# Mutating a minibinder against a PaaI family thioesterase

The target is a PaaI family thioesterase from Parahaliea.

Target sequence: MIDYHKEYGHLSGLERMRLFERDVEARFGMAANLGYEVASIAEGSVVYIYTPQESHINLIGGVHGGALASLLDTAMGGAAMTTLAPGERHTIVDLAVKFLRSLRQGDPDVSVEASVEHRGRRLGTVTGRILSADGKLIASGTATAMIL

Starting binder sequence: MVKSEEEAIEIAKEIIKELDEKLGGVIDLDEYEVIEKKGVLYLEYTVRDPEKVKFEDLSEIDLEKAEERGLIVYLIYRGDKVSVRLARKKEEE

Computed backbone of the complex, before any changes:
């Protein structure tokens, strides 16, 4: 396990995010399990693409709400990271999610879009959305990032 | 507005050509796969030199012209593949 703060703390959060996401094969833990692809990494925002996976399906064939929440948490945490100055760290201290439409195995991939709503000195607020391929809202989320 | 699959494919080709120019000619522009899944279209290209693909370059590609024509468009990079993912935006009720 790489000590990311020691290894990358001298870089801006945007630079860290772009380095982390270049090497998908180096992913571990939840990121490896979720298996999302990257569409965009910019200051204050990230976009991931997620394809429904069999291992994320609930008992009736829908993508488990926990998987959708994890995708939102990951994307919102990433968006917050892109706003960090060198030396800063962050942690997500709350997560609220709403599930508005079902997503089923076999459905087209979806976008997971997250953006920083407000970045203060010690706290930032982040929003996220999961959208179907044709633009319909599947789930939404909000989170607070504490800047350290 | 985009009226046909063929028009969407041509838009996707223009996007990839712009990306390839930015990357220094590392994409096999004449060899691509068209994949369709439930109304979502992918044009998937092979990158000969994957180390030269950077997310900064992907982010600099202007997708707004396609979006103004009624498409939802993403560039997706995975391994030695880059894809343009396109879908028509459906109107809200």
């Amino acid at each position: 396990m790489i000590d990311y703060h020691k290894e990358y703390g001298h870089l801006s959060g945007l630079e860290r995010m772009r380095l982390f996401e270049r090497d998908v094969e180096a992913r571990f833990g939840m990121a490896a399990n979720l298996g999302y692809e990257v569409a965009s990494i910019a200051e204050g925002s990230v976009v991931y693409i997620y394809t429904p996976q069999e291992s994320h399906i609930n008992l009736i064939g829908g993508v488990h709400g926990g998987a959708l929440a994890s995708l939102l948490d990951t994307a919102m945490g990433g968006a917050a990271m892109t706003t960090l100055a060198p030396g800063e760290r962050h942690t997500i201290v709350d997560l609220a999610v709403k599930f508005l439409r079902s997503l089923r195995q076999g459905d087209p991939d979806v976008s997971v879009e997250a953006s920083v709503e407000h970045r203060g000195r010690r706290l930032g607020t982040v929003t996220g959305r999961i959208l179907s391929a044709d633009g319909k809202l599947i789930a939404s989320g909000t989170a607070t990032a504490m800047i350290l | 507005m985009v009226k046909s699959e063929e028009e969407a494919i041509e838009i996707a080709k223009e996007i990839i050509k712009e990306l390839d120019e930015k990357l220094g000619g590392v994409i096999d522009l004449d060899e691509y796969e068209v994949i369709e899944k439930k109304g979502v279209l992918y044009l998937e290209y092979t990158v000969r030199d994957p180390e030269k693909v950077k997310f900064e370059d992907l982010s600099e590609i202007d997708l707004e012209k396609a979006e103004e024509r009624g498409l939802i468009v993403y560039l997706i990079y995975r391994g030695d593949k880059v894809s343009v993912r396109l879908a028509r935006k459906k109107e809200e009720e």

All structures and binding outcomes here are computed predictions, not measurements.

## 1. Lys37 to Phe, Ser59 to Tyr, Ile76 to Met

Mutating the binder's Lys37 to Phe, Ser59 to Tyr and Ile76 to Met brings a large predicted loss. In the parent, the starting design, strand residue Ile76 rests against the target's Glu37 and Ile49, while the other two only graze the surface. The new rings may crowd the interface, or flexible Met may fit less snugly, but the mutant has no reliable pose to tell us.

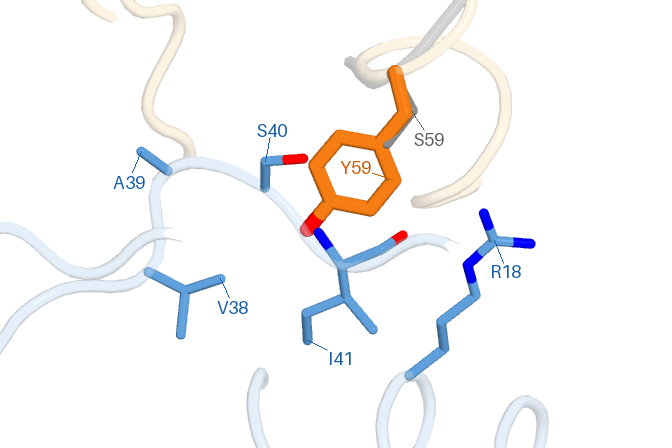
Ser59 to Tyr near the target's Arg18, Ser40 and Ile41, with the old side chain gray, the new one orange and target residues blue. In every panel, a dashed line is a polar contact in that particular model; the text counts only contacts that most of the models share.

## 2. Arg78 to His

Changing Arg78 to His is expected to hurt. From the binder's third strand, Arg78 forms a salt bridge with the target's Glu37. Histidine is shorter and usually uncharged, which probably explains why the model can no longer place the binder with confidence.

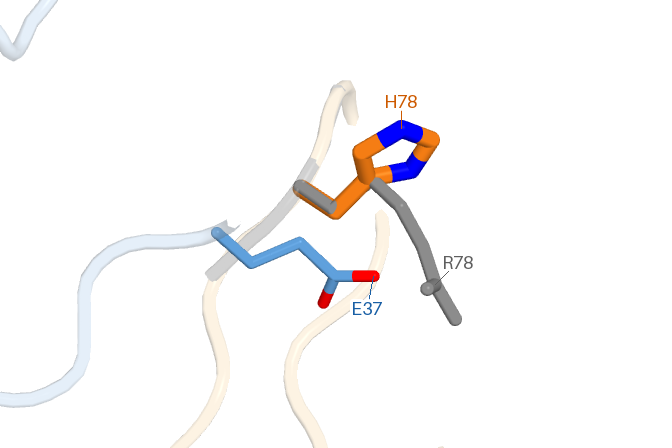
Arg78 to His, overlaid on the parent's pose, beside the target's Glu37.

## 3. Lys38 to Arg, Leu75 to Glu, Tyr77 to Arg

With Lys38 to Arg, Leu75 to Glu and Tyr77 to Arg, predicted affinity falls sharply. The binder's loop residue Lys38 hydrogen bonds to the target's Gly106 backbone and leans on Pro108. Leu75 and Tyr77 hardly reach the target, so charging them might instead disturb the binder's own sheet. No dependable pose emerges to test that idea.

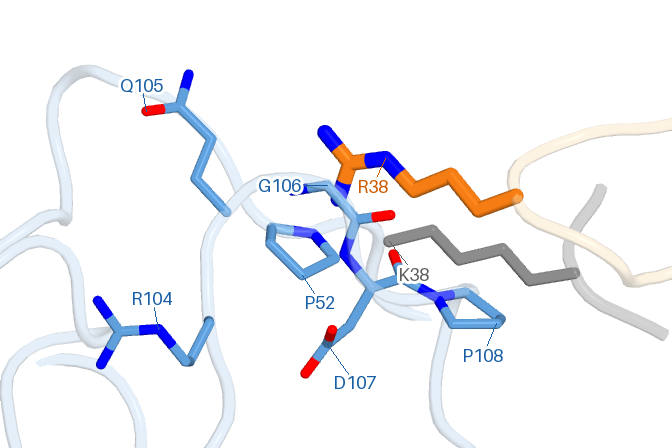
Lys38 to Arg, overlaid on the parent's pose, near the target's Gly106, Asp107 and Pro108.

## 4. Arg88 to Ala, Lys90 to Arg

Pairing Arg88 to Ala with Lys90 to Arg is predicted to be very harmful. The binder's Lys90 holds the target's Asp134 through a backbone hydrogen bond and a salt bridge, while Arg88 only brushes it. Arginine preserves the charge at position 90, so these contacts do not readily explain why the binding mode becomes uncertain.

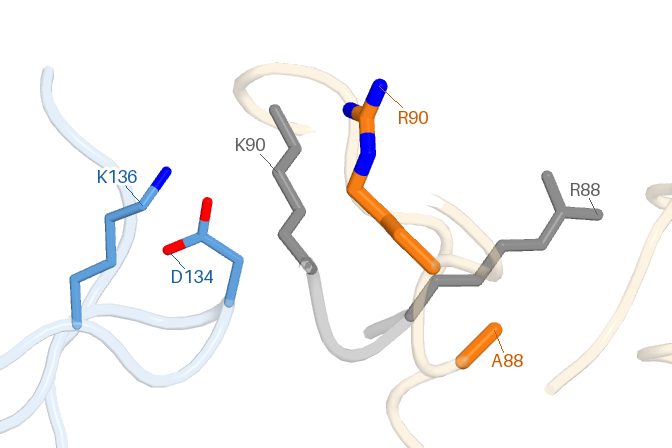
Arg88 to Ala and Lys90 to Arg, overlaid on the parent's pose, by the target's Asp134 and Lys136.

## 5. Phe55 to Lys, Arg85 to Tyr

Phe55 to Lys together with Arg85 to Tyr produces a steep predicted loss. The binder's helical Phe55 covers the target's Arg18, Glu21, Arg22, Val38 and Ile41, and Arg85, on the fourth strand, pairs with the target's Asp109. Lysine could be repelled by the two arginines, or tyrosine could be too bulky beside Asp109. Without a credible pose, both remain guesses.

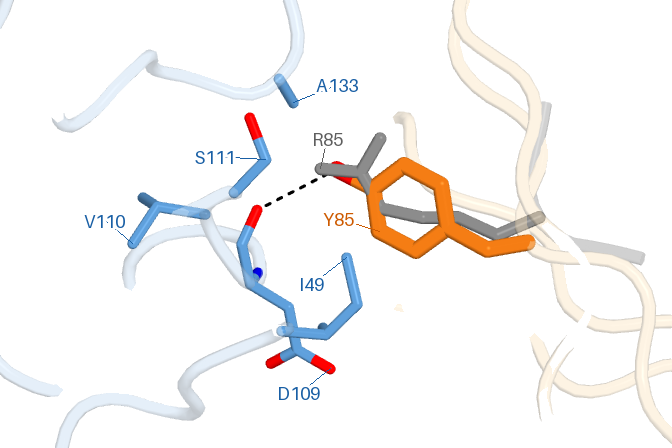
Arg85 to Tyr near the target's Ile49, Asp109 and Ala133.

## 6. Glu56 to His

Replacing Glu56 with His is predicted to be harmless, though no improvement. On the binder's second helix, Glu56 lies against the target's Arg18, whereas His56 merely skims Arg22. The binder's Asp57 picks up a salt bridge to Arg18, perhaps offsetting Phe55's lost packing on the target's Glu21, Arg22 and Val38. The starting design remains the parent.

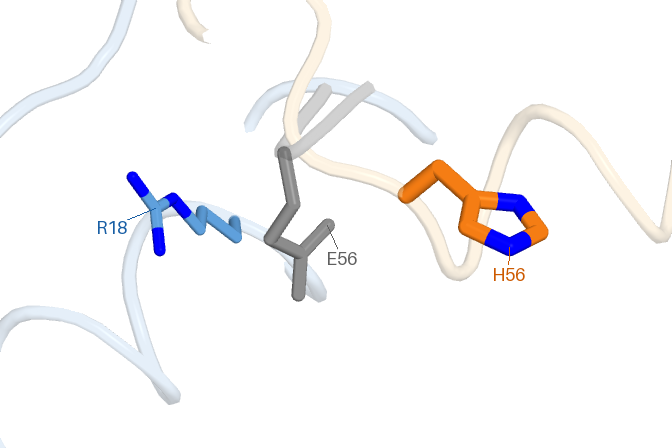
Glu56 to His beside the target's Arg18.

## 7. Lys37 to Ile, Glu92 to Arg

Lys37 to Ile combined with Glu92 to Arg is expected to hurt. The binder's Lys37 sits at the fringe of the target's Gly106–Pro108 loop, and Glu92 just reaches the target's Lys136. An arginine there might be repelled, but such faint contacts say little about why no convincing pose is found.

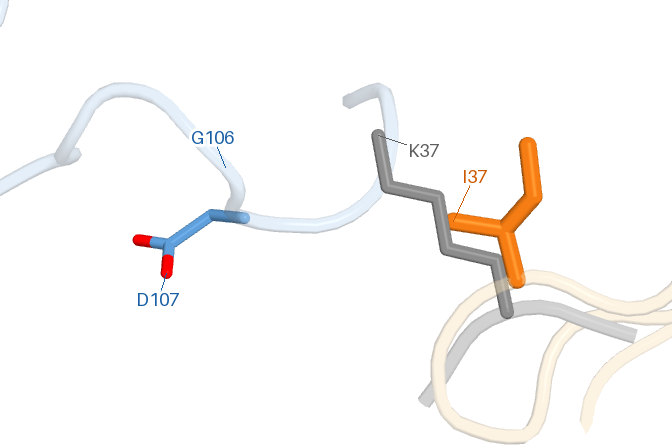
Lys37 to Ile near the target's Gly106 and Asp107.

## 8. Tyr77 to Phe, Arg88 to Glu

Tyr77 to Phe plus Arg88 to Glu gives a predicted gain. The binder's Tyr77 only grazes the target's Val38, but Phe77 settles against the target's Arg22, whose long side chain is a good partner for an aromatic ring. Glu88 stays at the margin of the target's Asp134, and the binder's Arg85 loses its packing on Asp109. The new ring contact is a plausible cause, though neither mutation is tested alone. This design becomes the parent.

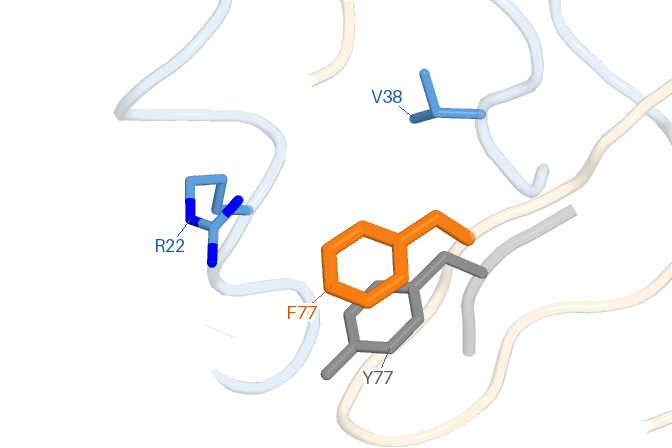
Tyr77 to Phe with the target's Arg22 and Val38.

## 9. Glu56 to Ala, Leu75 to Val, Ala87 to Leu

Predicted affinity drops steeply with Glu56 to Ala, Leu75 to Val and Ala87 to Leu. In the new parent, Glu56 forms a salt bridge with the target's Arg18, which alanine cannot make. The binder's Ala87 lies against the target's Ala133, where leucine may not fit, while Leu75 is peripheral. The mutant cannot be docked confidently, and the blame cannot be divided.

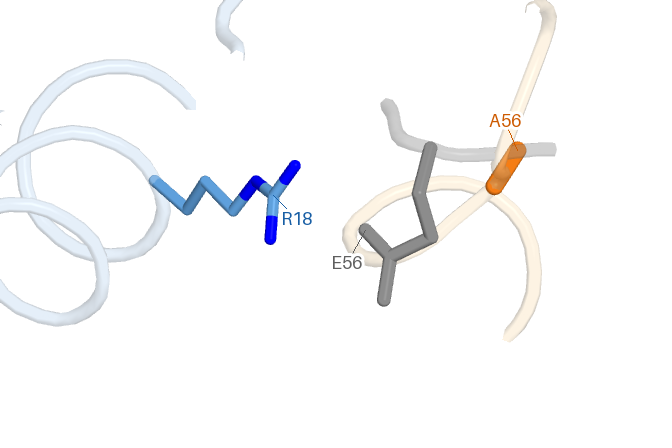
Glu56 to Ala, overlaid on the parent's pose, facing the target's Arg18.

## 10. Glu56 to Arg, Glu92 to Ala, Glu93 to Tyr

A design carrying Glu56 to Arg, Glu92 to Ala and Glu93 to Tyr shows a large predicted loss and no trustworthy pose. Arg56 would face a like charge in the target's Arg18. In the parent's tail, Glu92 pairs with the target's Arg101 and hydrogen bonds to the Leu137 backbone, while Glu93 hovers near Arg101 and Lys136. Removing three acids near basic target residues probably spoils the charge match.

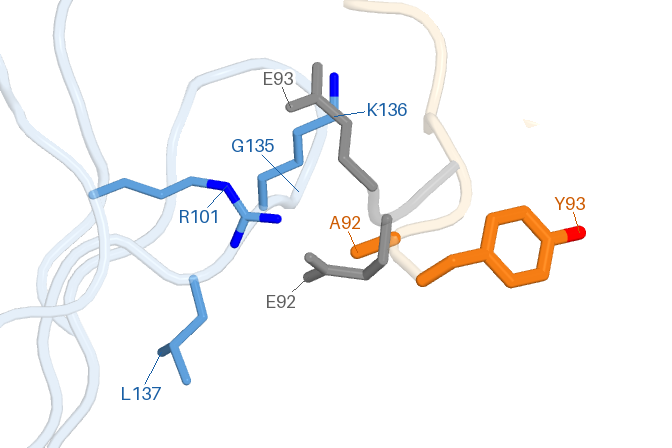
Glu92 to Ala and Glu93 to Tyr near the target's Arg101, Lys136 and Leu137.

## 11. Tyr74 to Gln

On its own, Tyr74 to Gln is predicted to be harmful. From the binder's third strand, Tyr74 spreads over the target's Ala39, Val47, Ile49 and Ser111 and hydrogen bonds to Ser111 and Glu113. Gln74 keeps only the Ile49 contact. The binder's Arg85 gains packing on Ile49 and Asp109, apparently too little to replace the ring in this parent.

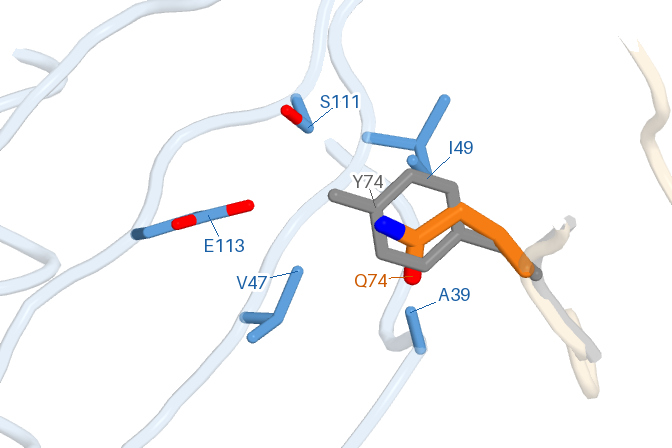
Tyr74 to Gln over the target's Ala39, Val47, Ile49, Ser111 and Glu113.

## 12. Glu56 to Leu

Predicted affinity falls when Glu56 becomes Leu. The binder trades this residue's salt bridge with the target's Arg18 for a backbone hydrogen bond to Arg22. Asp57 again takes over Arg18, and Arg78 gains a salt bridge to the target's Glu37, but the binder's Pro50 and Phe55 both let go of Arg22, and Phe55 also leaves Val38. Since histidine was tolerated in the earlier parent, the lost charge is probably not the whole explanation.

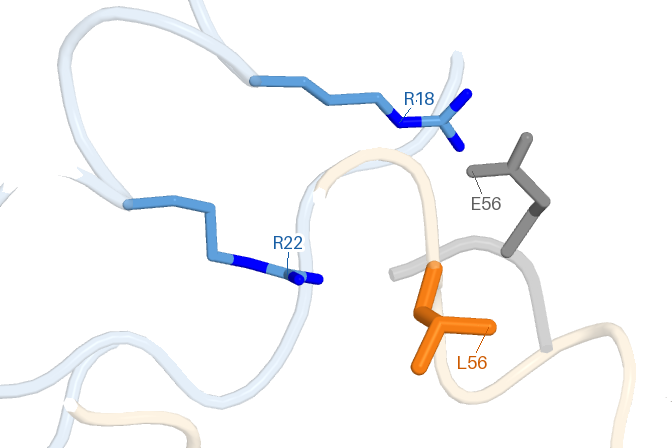
Glu56 to Leu with the target's Arg18 and Arg22.

## 13. Val40 to Phe, Tyr74 to Val, Lys90 to Tyr

Val40 to Phe, Tyr74 to Val and Lys90 to Tyr are together expected to hurt badly. The binder's Val40 sits against the target's Pro108, and Lys90 against Asp134, so both sites may lack room for a ring. Valine at 74 also cannot make tyrosine's hydrogen bonds. The complex is too uncertain to show which matters most.

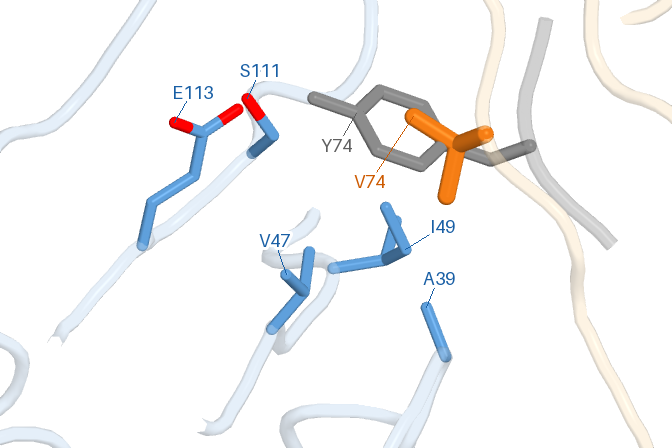
Tyr74 to Val over the target's Ala39, Val47, Ile49, Ser111 and Glu113.

## 14. Phe55 to Leu, Tyr74 to Gln, Arg85 to Gln

The combination of Phe55 to Leu, Tyr74 to Gln and Arg85 to Gln is predicted to be helpful. Each new residue touches less of the target: Leu55 keeps only Val38, Gln74 only Ile49, and Gln85 only a hydrogen bond to the Asp109 backbone.

Elsewhere, the binder's Val40 reaches the target's Ala133, Tyr42 bonds to the Asp109 backbone, and Ile76 meets Asp109, while hydrogen bonds to the target's Gly106 and Arg22 disappear. Smaller side chains may let the sheet settle differently. Because Gln74 alone was a predicted loss, its effect evidently depends on one or both companions. All three pass into the new parent.

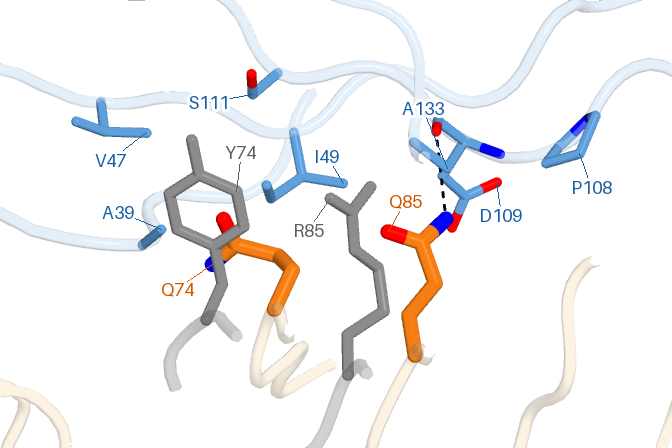
Tyr74 to Gln and Arg85 to Gln near the target's Ile49, Asp109, Ser111 and Ala133.

## 15. Val47 to Ile

Mutating the binder's Val47 to Ile raises predicted affinity. This loop valine has no steady target contact, and isoleucine only brushes the target's Arg22. However, the binder's Pro50 regains its backbone hydrogen bond to Arg22, and Leu55 gains packing and a backbone hydrogen bond with the target's Glu21. The extra methyl group may work indirectly, by positioning the loop and helix. The mutation is kept.

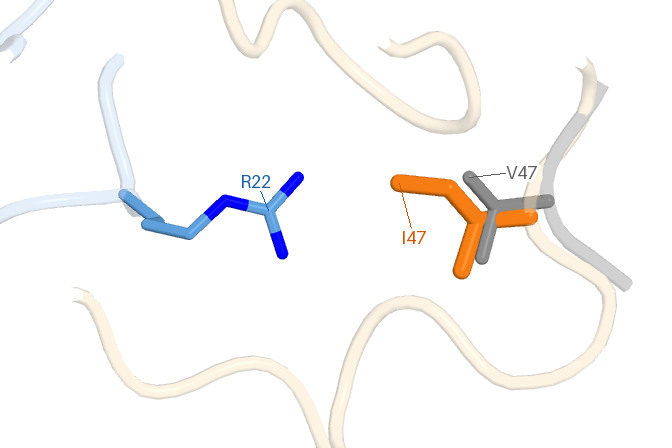
Val47 to Ile near the target's Arg22.

## What this target wants

Design 15 is the best overall, with a confidently modelled interface and a large predicted gain over the start. It carries Val47 to Ile, Phe55 to Leu, Tyr74 to Gln, Tyr77 to Phe, Arg85 to Gln and Arg88 to Glu.

Final binder sequence: MVKSEEEAIEIAKEIIKELDEKLGGVIDLDEYEVIEKKGVLYLEYTIRDPEKVKLEDLSEIDLEKAEERGLIVQLIFRGDKVSVQLAEKKEEE

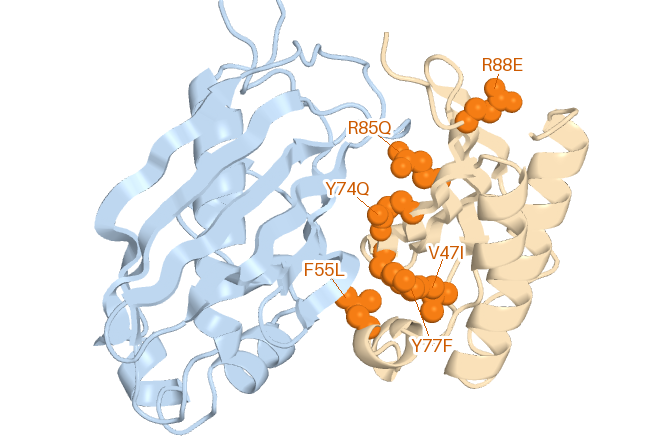
The final complex, with the target pale blue, the binder pale orange and mutated side chains as orange spheres.

Around the target's Arg18, Glu21 and Arg22, the predictions favor nonpolar binder residues, Ile47, Leu55 and Phe77, with Glu56 pairing with Arg18. The target's Arg22 also hydrogen bonds to the backbones of the binder's Pro50 and Gly79.

On the binder's sheet, they favor a long, positive Arg78 for the target's Glu37 and Asp109, and Ile76 against Ile49. Neutral, polar Gln74 and Gln85 do well as a set with Leu55. The target's loops meet the binder's Lys37, Lys38 and compact Val40 around Pro108, Tyr42 at Asp109, and Ile72, small Ala87 and Lys90 around Ala133 and Asp134, though none of these is tested alone.

The clearest mutations to avoid are His78, Leu56, and Gln74 by itself. On weaker evidence from combined mutations, the predictions also disfavor positive charge facing the target's Arg18, bulk at binder positions 40 and 87, and stripping the acids from the binder's tail.